User: The target is a hemerythrin-like domain-containing protein from Methylomonas denitrificans. What chemical problem does its surface pose for a minibinder?

Target: MSKFTWRDDYRVGNDLVDGQHEHLFKLANKVFDAQDKHALKHCLQELFRYVRKHFKDEERLMSQLSYPDYDHHLQLHNEIELKLSKIDAGFKSDQFSITALHTLMNDWLLDHILKDDRSIGEWARKRR

Starting binder: MSKEEIKEKYKKELEEFAEEAKKQGISEKEFEEGLDYLKDSELEFMFMMYRFVAEKGNPELTEWFKRKVAREIRELLKEKQ

Modelled complex:
């Protein structure tokens, strides 16, 4: 049973970004399949590592395209990374927060992928 | 969904969370008050994630999750009082 259903209308029209977004949905769903606390931690670490990779790849793409809102988009990435780091630290101290995870996955990460990244795809098409 | 609709949909999970909260000294009134401080989406996510956790059949994981729920309720009560 999957929490996050990938849909084709989520595509922004750039193959790199779209492939990474689809993989992020897959990694997010693996969290719900964890069989024990160690598996849950590993799933979250894998997800967070890939989010950071995706952000770096996207920042590189934005620079290559001279994306006009680069600084604002970078700020959005930095805000999400701070929340990732907070959740990571919570596992070390046994202060894991379910509501913080919800906020990260639903309010920031998912909204970012579905809304904020769309204009990158639009800009990339214009630069072709 | 409203909070009442969420509580009805996840009634079994709600009862399990209430039982753990009672073990930790959280009164029934405090538990209901704590749930009211959560956003509807946070409450639904908490129940849904527990349902997936419980389907795995690992009591160590389910007990850990219920304890984290009770801890979050206690934190909310401290912040809002």
């Amino acid at each position: 049973m999957s929490k996050f259903t990938w849909r084709d209308d989520y595509r922004v029209g750039n193959d790199l970004v779209d492939g990474q977004h689809e993989h992020l949905f897959k990694l997010a769903n693996k969290v719900f399949d964890a069989q024990d606390k160690h598996a849950l931690k590993h799933c979250l670490q894998e997800l967070f590592r890939y989010v950071r990779k995706h952000f770096k790849d996207e920042e590189r793409l934005m620079s290559q395209l001279s994306y006009p809102d680069y600084d604002h988009h970078l700020q959005l990435h930095n805000e999400i990374e701070l929340k990732l780091s907070k959740i990571d630290a919570g596992f070390k101290s046994d202060q894991f927060s379910i509501t913080a995870l919800h906020t990260l996955m639903n309010d920031w990460l998912l909204d970012h992928i579905l809304k904020d990244d769309r204009s990158i795809g639009e800009w990339a098409r214009k630069r072709r | 969904m409203s909070k009442e609709e969420i509580k009805e949909k996840y009634k079994k999970e709600l009862e399990e969370f209430a039982e753990e909260a009672k073990k930790q000294g959280i009164s029934e009134k405090e538990f209901e008050e704590g749930l009211d401080y959560l956003k509807d989406s946070e409450l639904e996510f908490m129940f849904m994630m527990y349902r997936f956790v419980a389907e795995k059949g690992n009591p160590e994981l389910t007990e850990w999750f219920k304890r984290k729920v009770a801890r979050e309720i206690r934190e909310l009560l401290k912040e809002k009082q």

Model: The site mixes greasy and charged groups, and burying one kind risks stripping water from the other. The binder's third and fourth helices cover the target's Phe32, Leu40, Ile98 and Leu101, bordered by Lys3, Asp33, Asp36 and Asp94. All structures and changes in binding here are computed, not measured. Mutations are in the binder, and the residues they contact are the target's.

User: What happens with Phe52→Lys and Leu61→Trp together?

Model: Phe52 rests on Met1 and Phe32, and Leu61 on Asp36 and Lys37. The pair is predicted to be beneficial and becomes the current lead. Lys52 keeps Phe32 and forms a salt bridge with Asp33, while Trp61 adds packing on Gln35 and Leu40 and a hydrogen bond to the Gln35 backbone. Either mutation could be responsible.

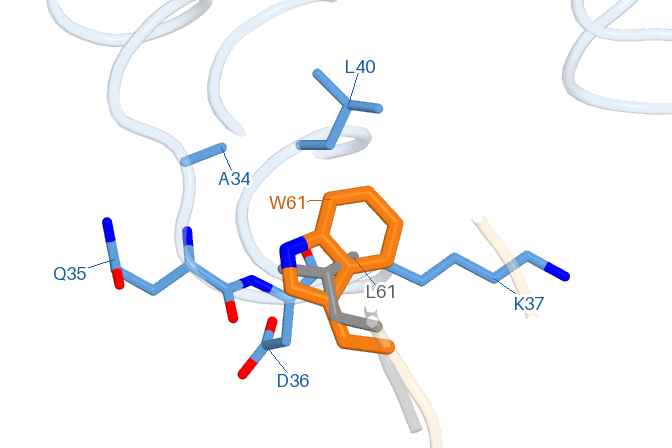
Leu61→Trp beside target residues Ala34 to Lys37 and Leu40, with the old side chain gray, the new one orange and the target blue. The close-ups each come from a single predicted structure, whose polar contacts are dashed; the text goes by what most predictions agree on, which may be fewer bonds.

User: And Glu72→Thr?

Model: Glu72 hydrogen-bonds to Ser97, Thr99 and the backbone of Ile98 and Thr99. Computed binding goes down, so Glu stays. Threonine merely rests against Thr99, probably too short to reach those bonding partners.

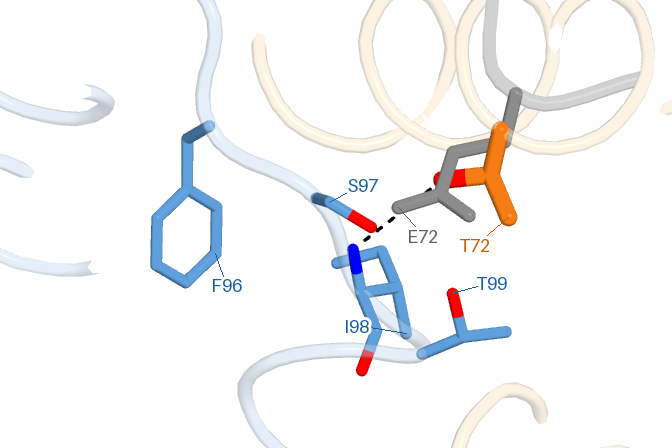
Glu72→Thr with target residues Phe96 to Thr99.

User: What about Arg71→Lys?

Model: Arg71 only grazes Gln95. The mutation is predicted to be neutral and is not kept. Lysine brushes Asp94 and Gln95, apparently exchanging one marginal contact for another.

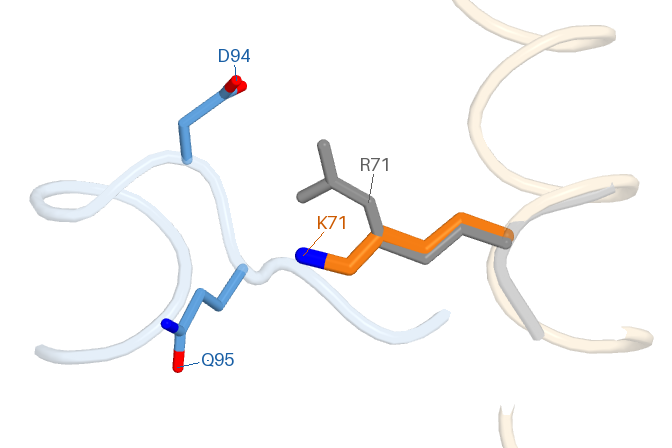
Arg71→Lys near the target's Asp94 and Gln95.

User: How does Glu72→Arg fare?

Model: This reverses the charge of the residue bonded to Ser97 through Thr99. Predicted affinity is about unchanged, and Glu remains. Arginine retains a hydrogen bond to Thr99, which threonine lacks, suggesting that reach and hydrogen bonding matter more here than charge.

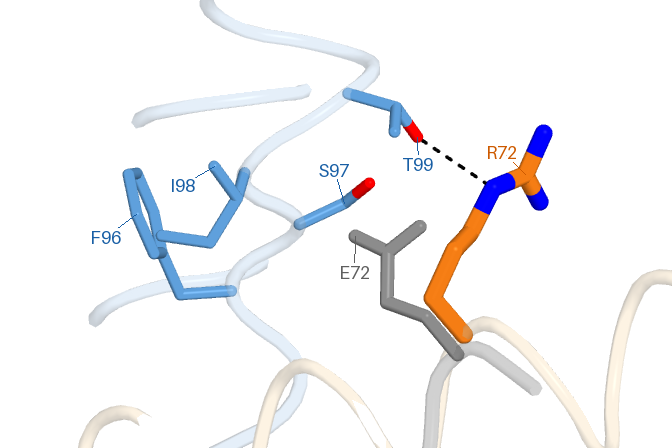
Glu72→Arg facing target residues Phe96 to Thr99.

User: And Ala18→Lys with Met46→Ile?

Model: Ala18, in the first helix, has no lasting contact with the target, while Met46 lies against Ile98. Predicted affinity rises, and both join the current lead. Lys18 also makes no steady contact and Ile46 just skims Ile98 and Thr99, so the contacts do not explain the gain.

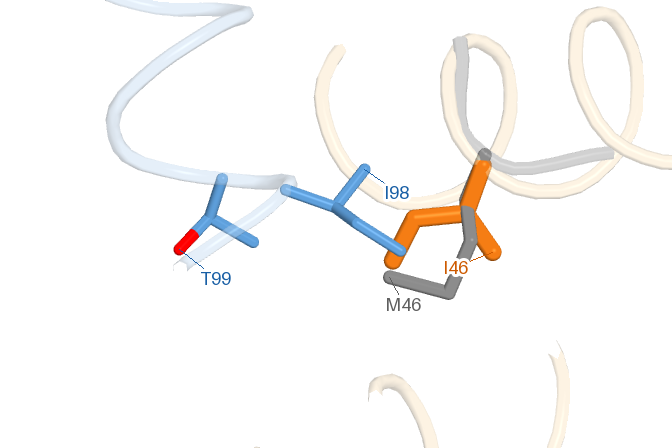
Met46→Ile near the target's Ile98 and Thr99.

User: What does Trp61→Arg do?

Model: In the current lead, Trp61 covers Gln35 through Lys37 and Leu40, and bonds to the Ala34 backbone. Computed binding goes down sharply, so Trp stays. Arginine touches only Asp36, and the binder's Trp64 loses Leu40 and Phe91. A new salt bridge to Asp36 seems a poor substitute for the broad ring.

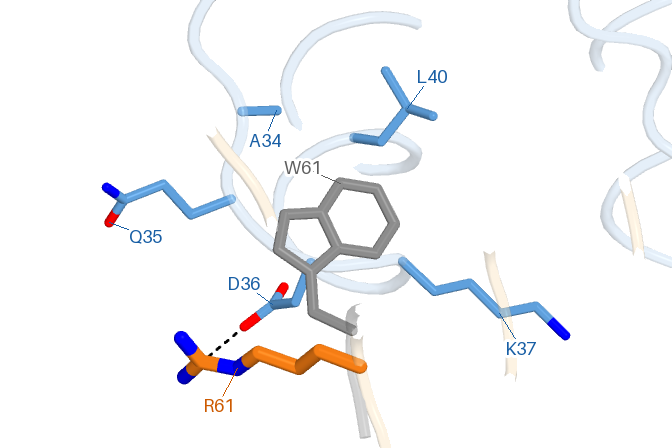
Trp61→Arg with target residues Ala34 to Lys37 and Leu40.

User: And Phe45→Met?

Model: Phe45 sits among Phe32, Ile98, Leu101 and His102. The change is predicted to be strongly deleterious and is dropped. Methionine keeps three partners but misses Leu101; a slim, flexible chain probably fills this space less well than a ring.

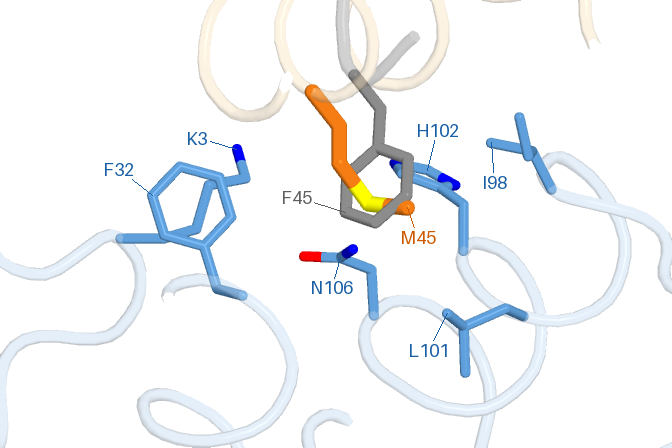
Phe45→Met amid the target's Lys3, Phe32, Ile98, Leu101, His102 and Asn106.

User: How about Met48→Ile?

Model: Met48 lies against Lys3 and Phe32. Predicted affinity falls, and the current lead stands. Isoleucine contacts only Phe32, plausibly because its shorter, branched chain cannot span both.

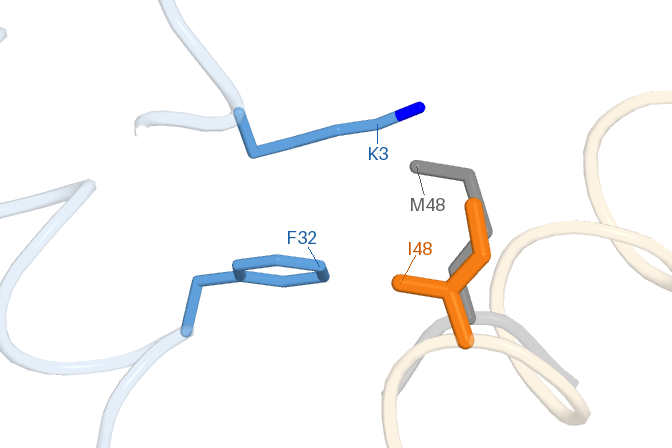
Met48→Ile beside the target's Lys3 and Phe32.

User: And Met48→Phe?

Model: The same Lys3 and Phe32 contacts are at stake. Computed binding goes up, making this variant the current lead. Phenylalanine keeps both, perhaps offering a broader, stiffer surface. The gain comes even though the binder's Lys52 loses its salt bridge to Asp33.

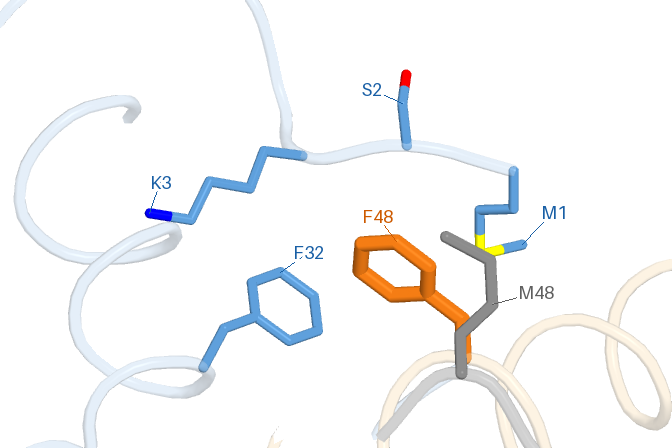
Met48→Phe with target residues Met1 to Lys3 and Phe32.

User: What about Phe65→Gln with Glu72→Pro?

Model: Phe65 packs against Ile98, and Glu72 bonds to Ser97 through Thr99. Predicted affinity falls steeply, and neither is kept. No reliable bound arrangement emerges. Lost hydrophobic packing, lost hydrogen bonds or proline disturbing the fourth helix could each contribute.

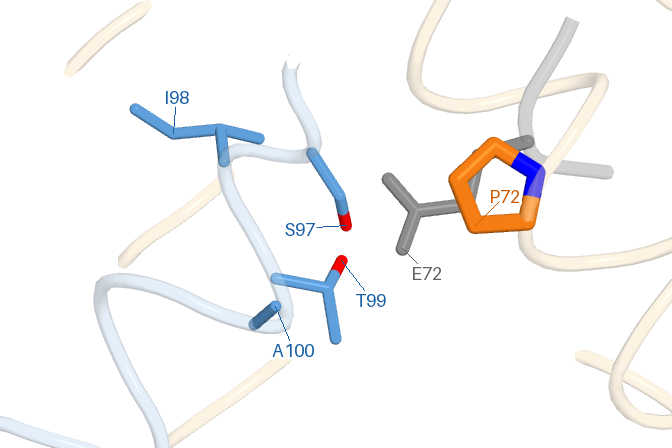
Glu72→Pro by target residues Ser97 to Ala100.

User: And Phe65→Asn alone?

Model: This replaces the ring on Ile98 while leaving Glu72 intact. It is predicted to be severely deleterious, so Phe stays. Again the docking is too uncertain to describe. A small polar group probably suits Ile98 badly, and may also weaken the binder's own packing.

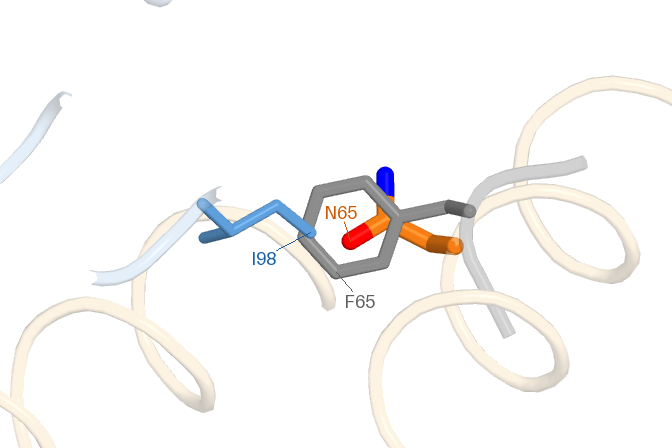
Phe65→Asn near the target's Ile98.

User: What follows from Phe45→Val with Arg71→Tyr?

Model: Phe45 contacts Phe32, Ile98, Leu101 and His102, while Arg71 now brushes Asp94. Computed binding drops a long way, and the pair is discarded. Valine picks up Lys3 but loses Ile98 and Leu101, and tyrosine finds no steady partner. The methionine result makes position 45 the likelier cause, though this variant cannot separate them.

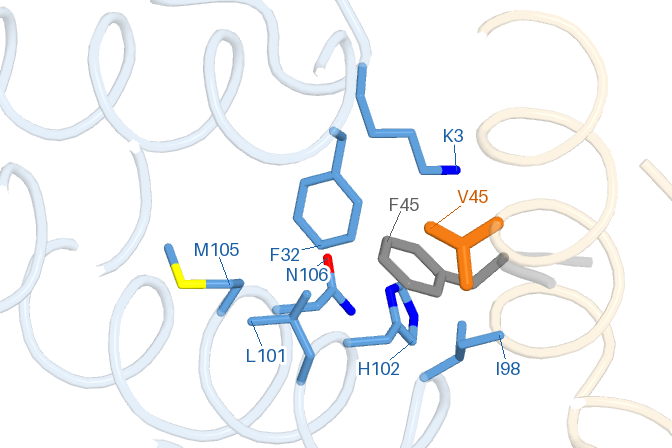
Phe45→Val among the target's Lys3, Phe32, Ile98, Leu101, His102, Met105 and Asn106.

User: And Phe48→Lys with Lys68→Glu?

Model: Phe48 spans Lys3 and Phe32, and Lys68 forms a salt bridge with Asp94. Together they are predicted to be highly deleterious, leaving the current lead unchanged. Lys48 retains only Phe32, and Glu68 loses the bridge. Each puts a charge near a like one, Lys3 or Asp94, so both may contribute.

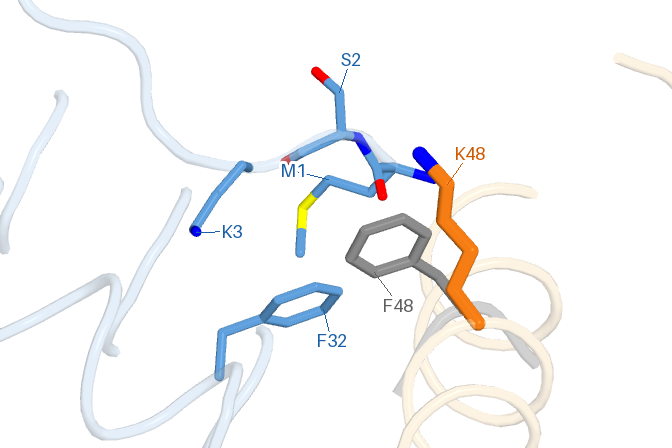
Phe48→Lys with target residues Met1 to Lys3 and Phe32.

User: How does Lys52→Arg do?

Model: Lys52 now leans on Phe32 alone. Predicted affinity falls, so Lys remains. Arginine gains a salt bridge to Asp33 and a hydrogen bond to the Phe32 backbone, but brings its positive charge close to Lys3. That repulsion may outweigh the new bonds.

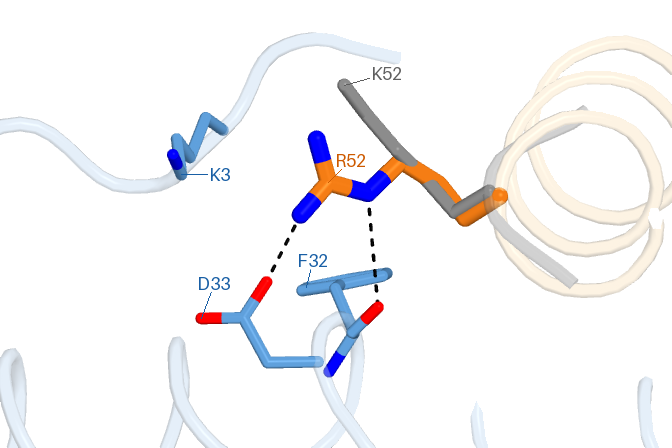
Lys52→Arg among the target's Lys3, Phe32 and Asp33.

User: And Lys68→Tyr?

Model: Lys68 pairs with Asp94. Computed binding goes down greatly, and the mutation is not adopted. Tyrosine hydrogen-bonds to Asp94 and packs along Asp94 through Phe96, but these neutral contacts apparently cannot replace the charge pair.

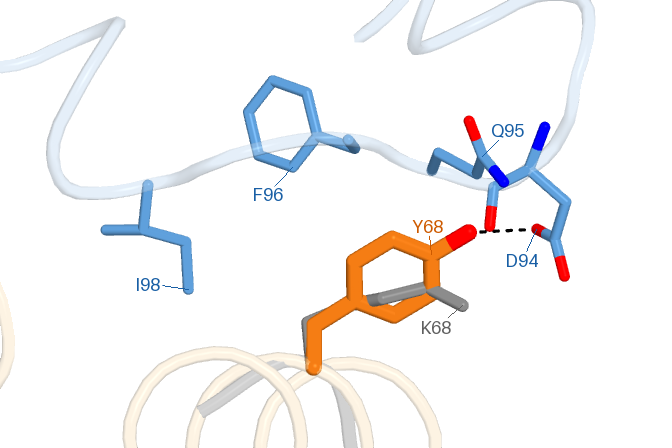
Lys68→Tyr beside target residues Asp94 to Phe96 and Ile98.

User: What about Met49→Phe?

Model: Met49 touches Phe32, Leu40 and Leu101. This is predicted to be beneficial and enters the current lead. The ring keeps Phe32 and Leu40 and trades Leu101 for Val31, probably fitting this hydrophobic patch more snugly.

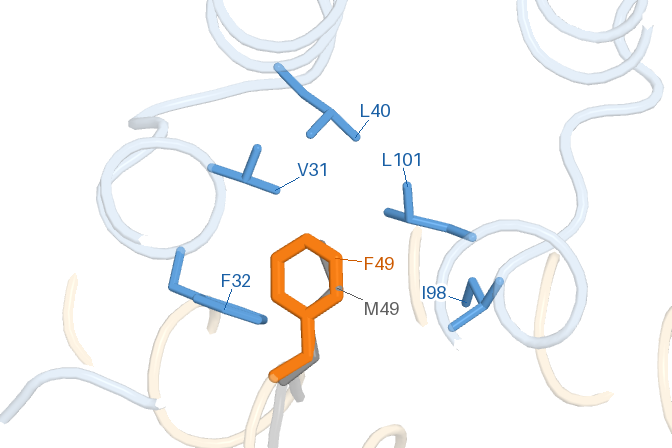
Met49→Phe amid the target's Val31, Phe32, Leu40, Ile98 and Leu101.

User: Which design is best overall?

Model: That last variant, with Ala18→Lys, Met46→Ile, Met48→Phe, Met49→Phe, Phe52→Lys and Leu61→Trp. Its predicted binding is far better than the starting binder's, and its interface is confidently modelled.

Final binder: MSKEEIKEKYKKELEEFKEEAKKQGISEKEFEEGLDYLKDSELEFIFFFYRKVAEKGNPEWTEWFKRKVAREIRELLKEKQ

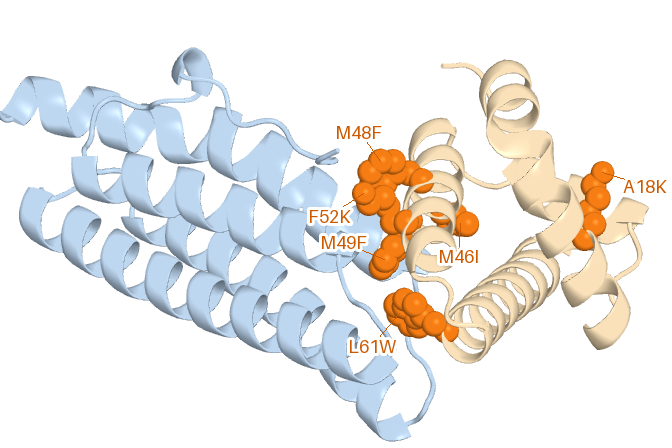
The whole final complex, with the target pale blue, the binder pale orange and side chains that differ from the start as orange spheres.

User: So what does this target want from a binder?

Model: The predictions favor an aromatic center: binder phenylalanines at 45, 48 and 49 around the target's Phe32, another at 65 against Ile98, and Trp61 across Gln35 to Lys37 and Leu40. The binder's Trp64 also packs there but is never varied.

At the rim, they favor Lys68 opposite the target's Asp94, Lys over Arg at 52, and a long hydrogen-bonding side chain, Glu or Arg, at 72 facing Thr99. Position 71 accepts either Arg or Lys.

They disfavor shrinking the central residues or making them polar, giving up the salt bridge to Asp94, and crowding the target's Lys3 with positive charge. Extra polar contacts alone do not ensure better predicted binding.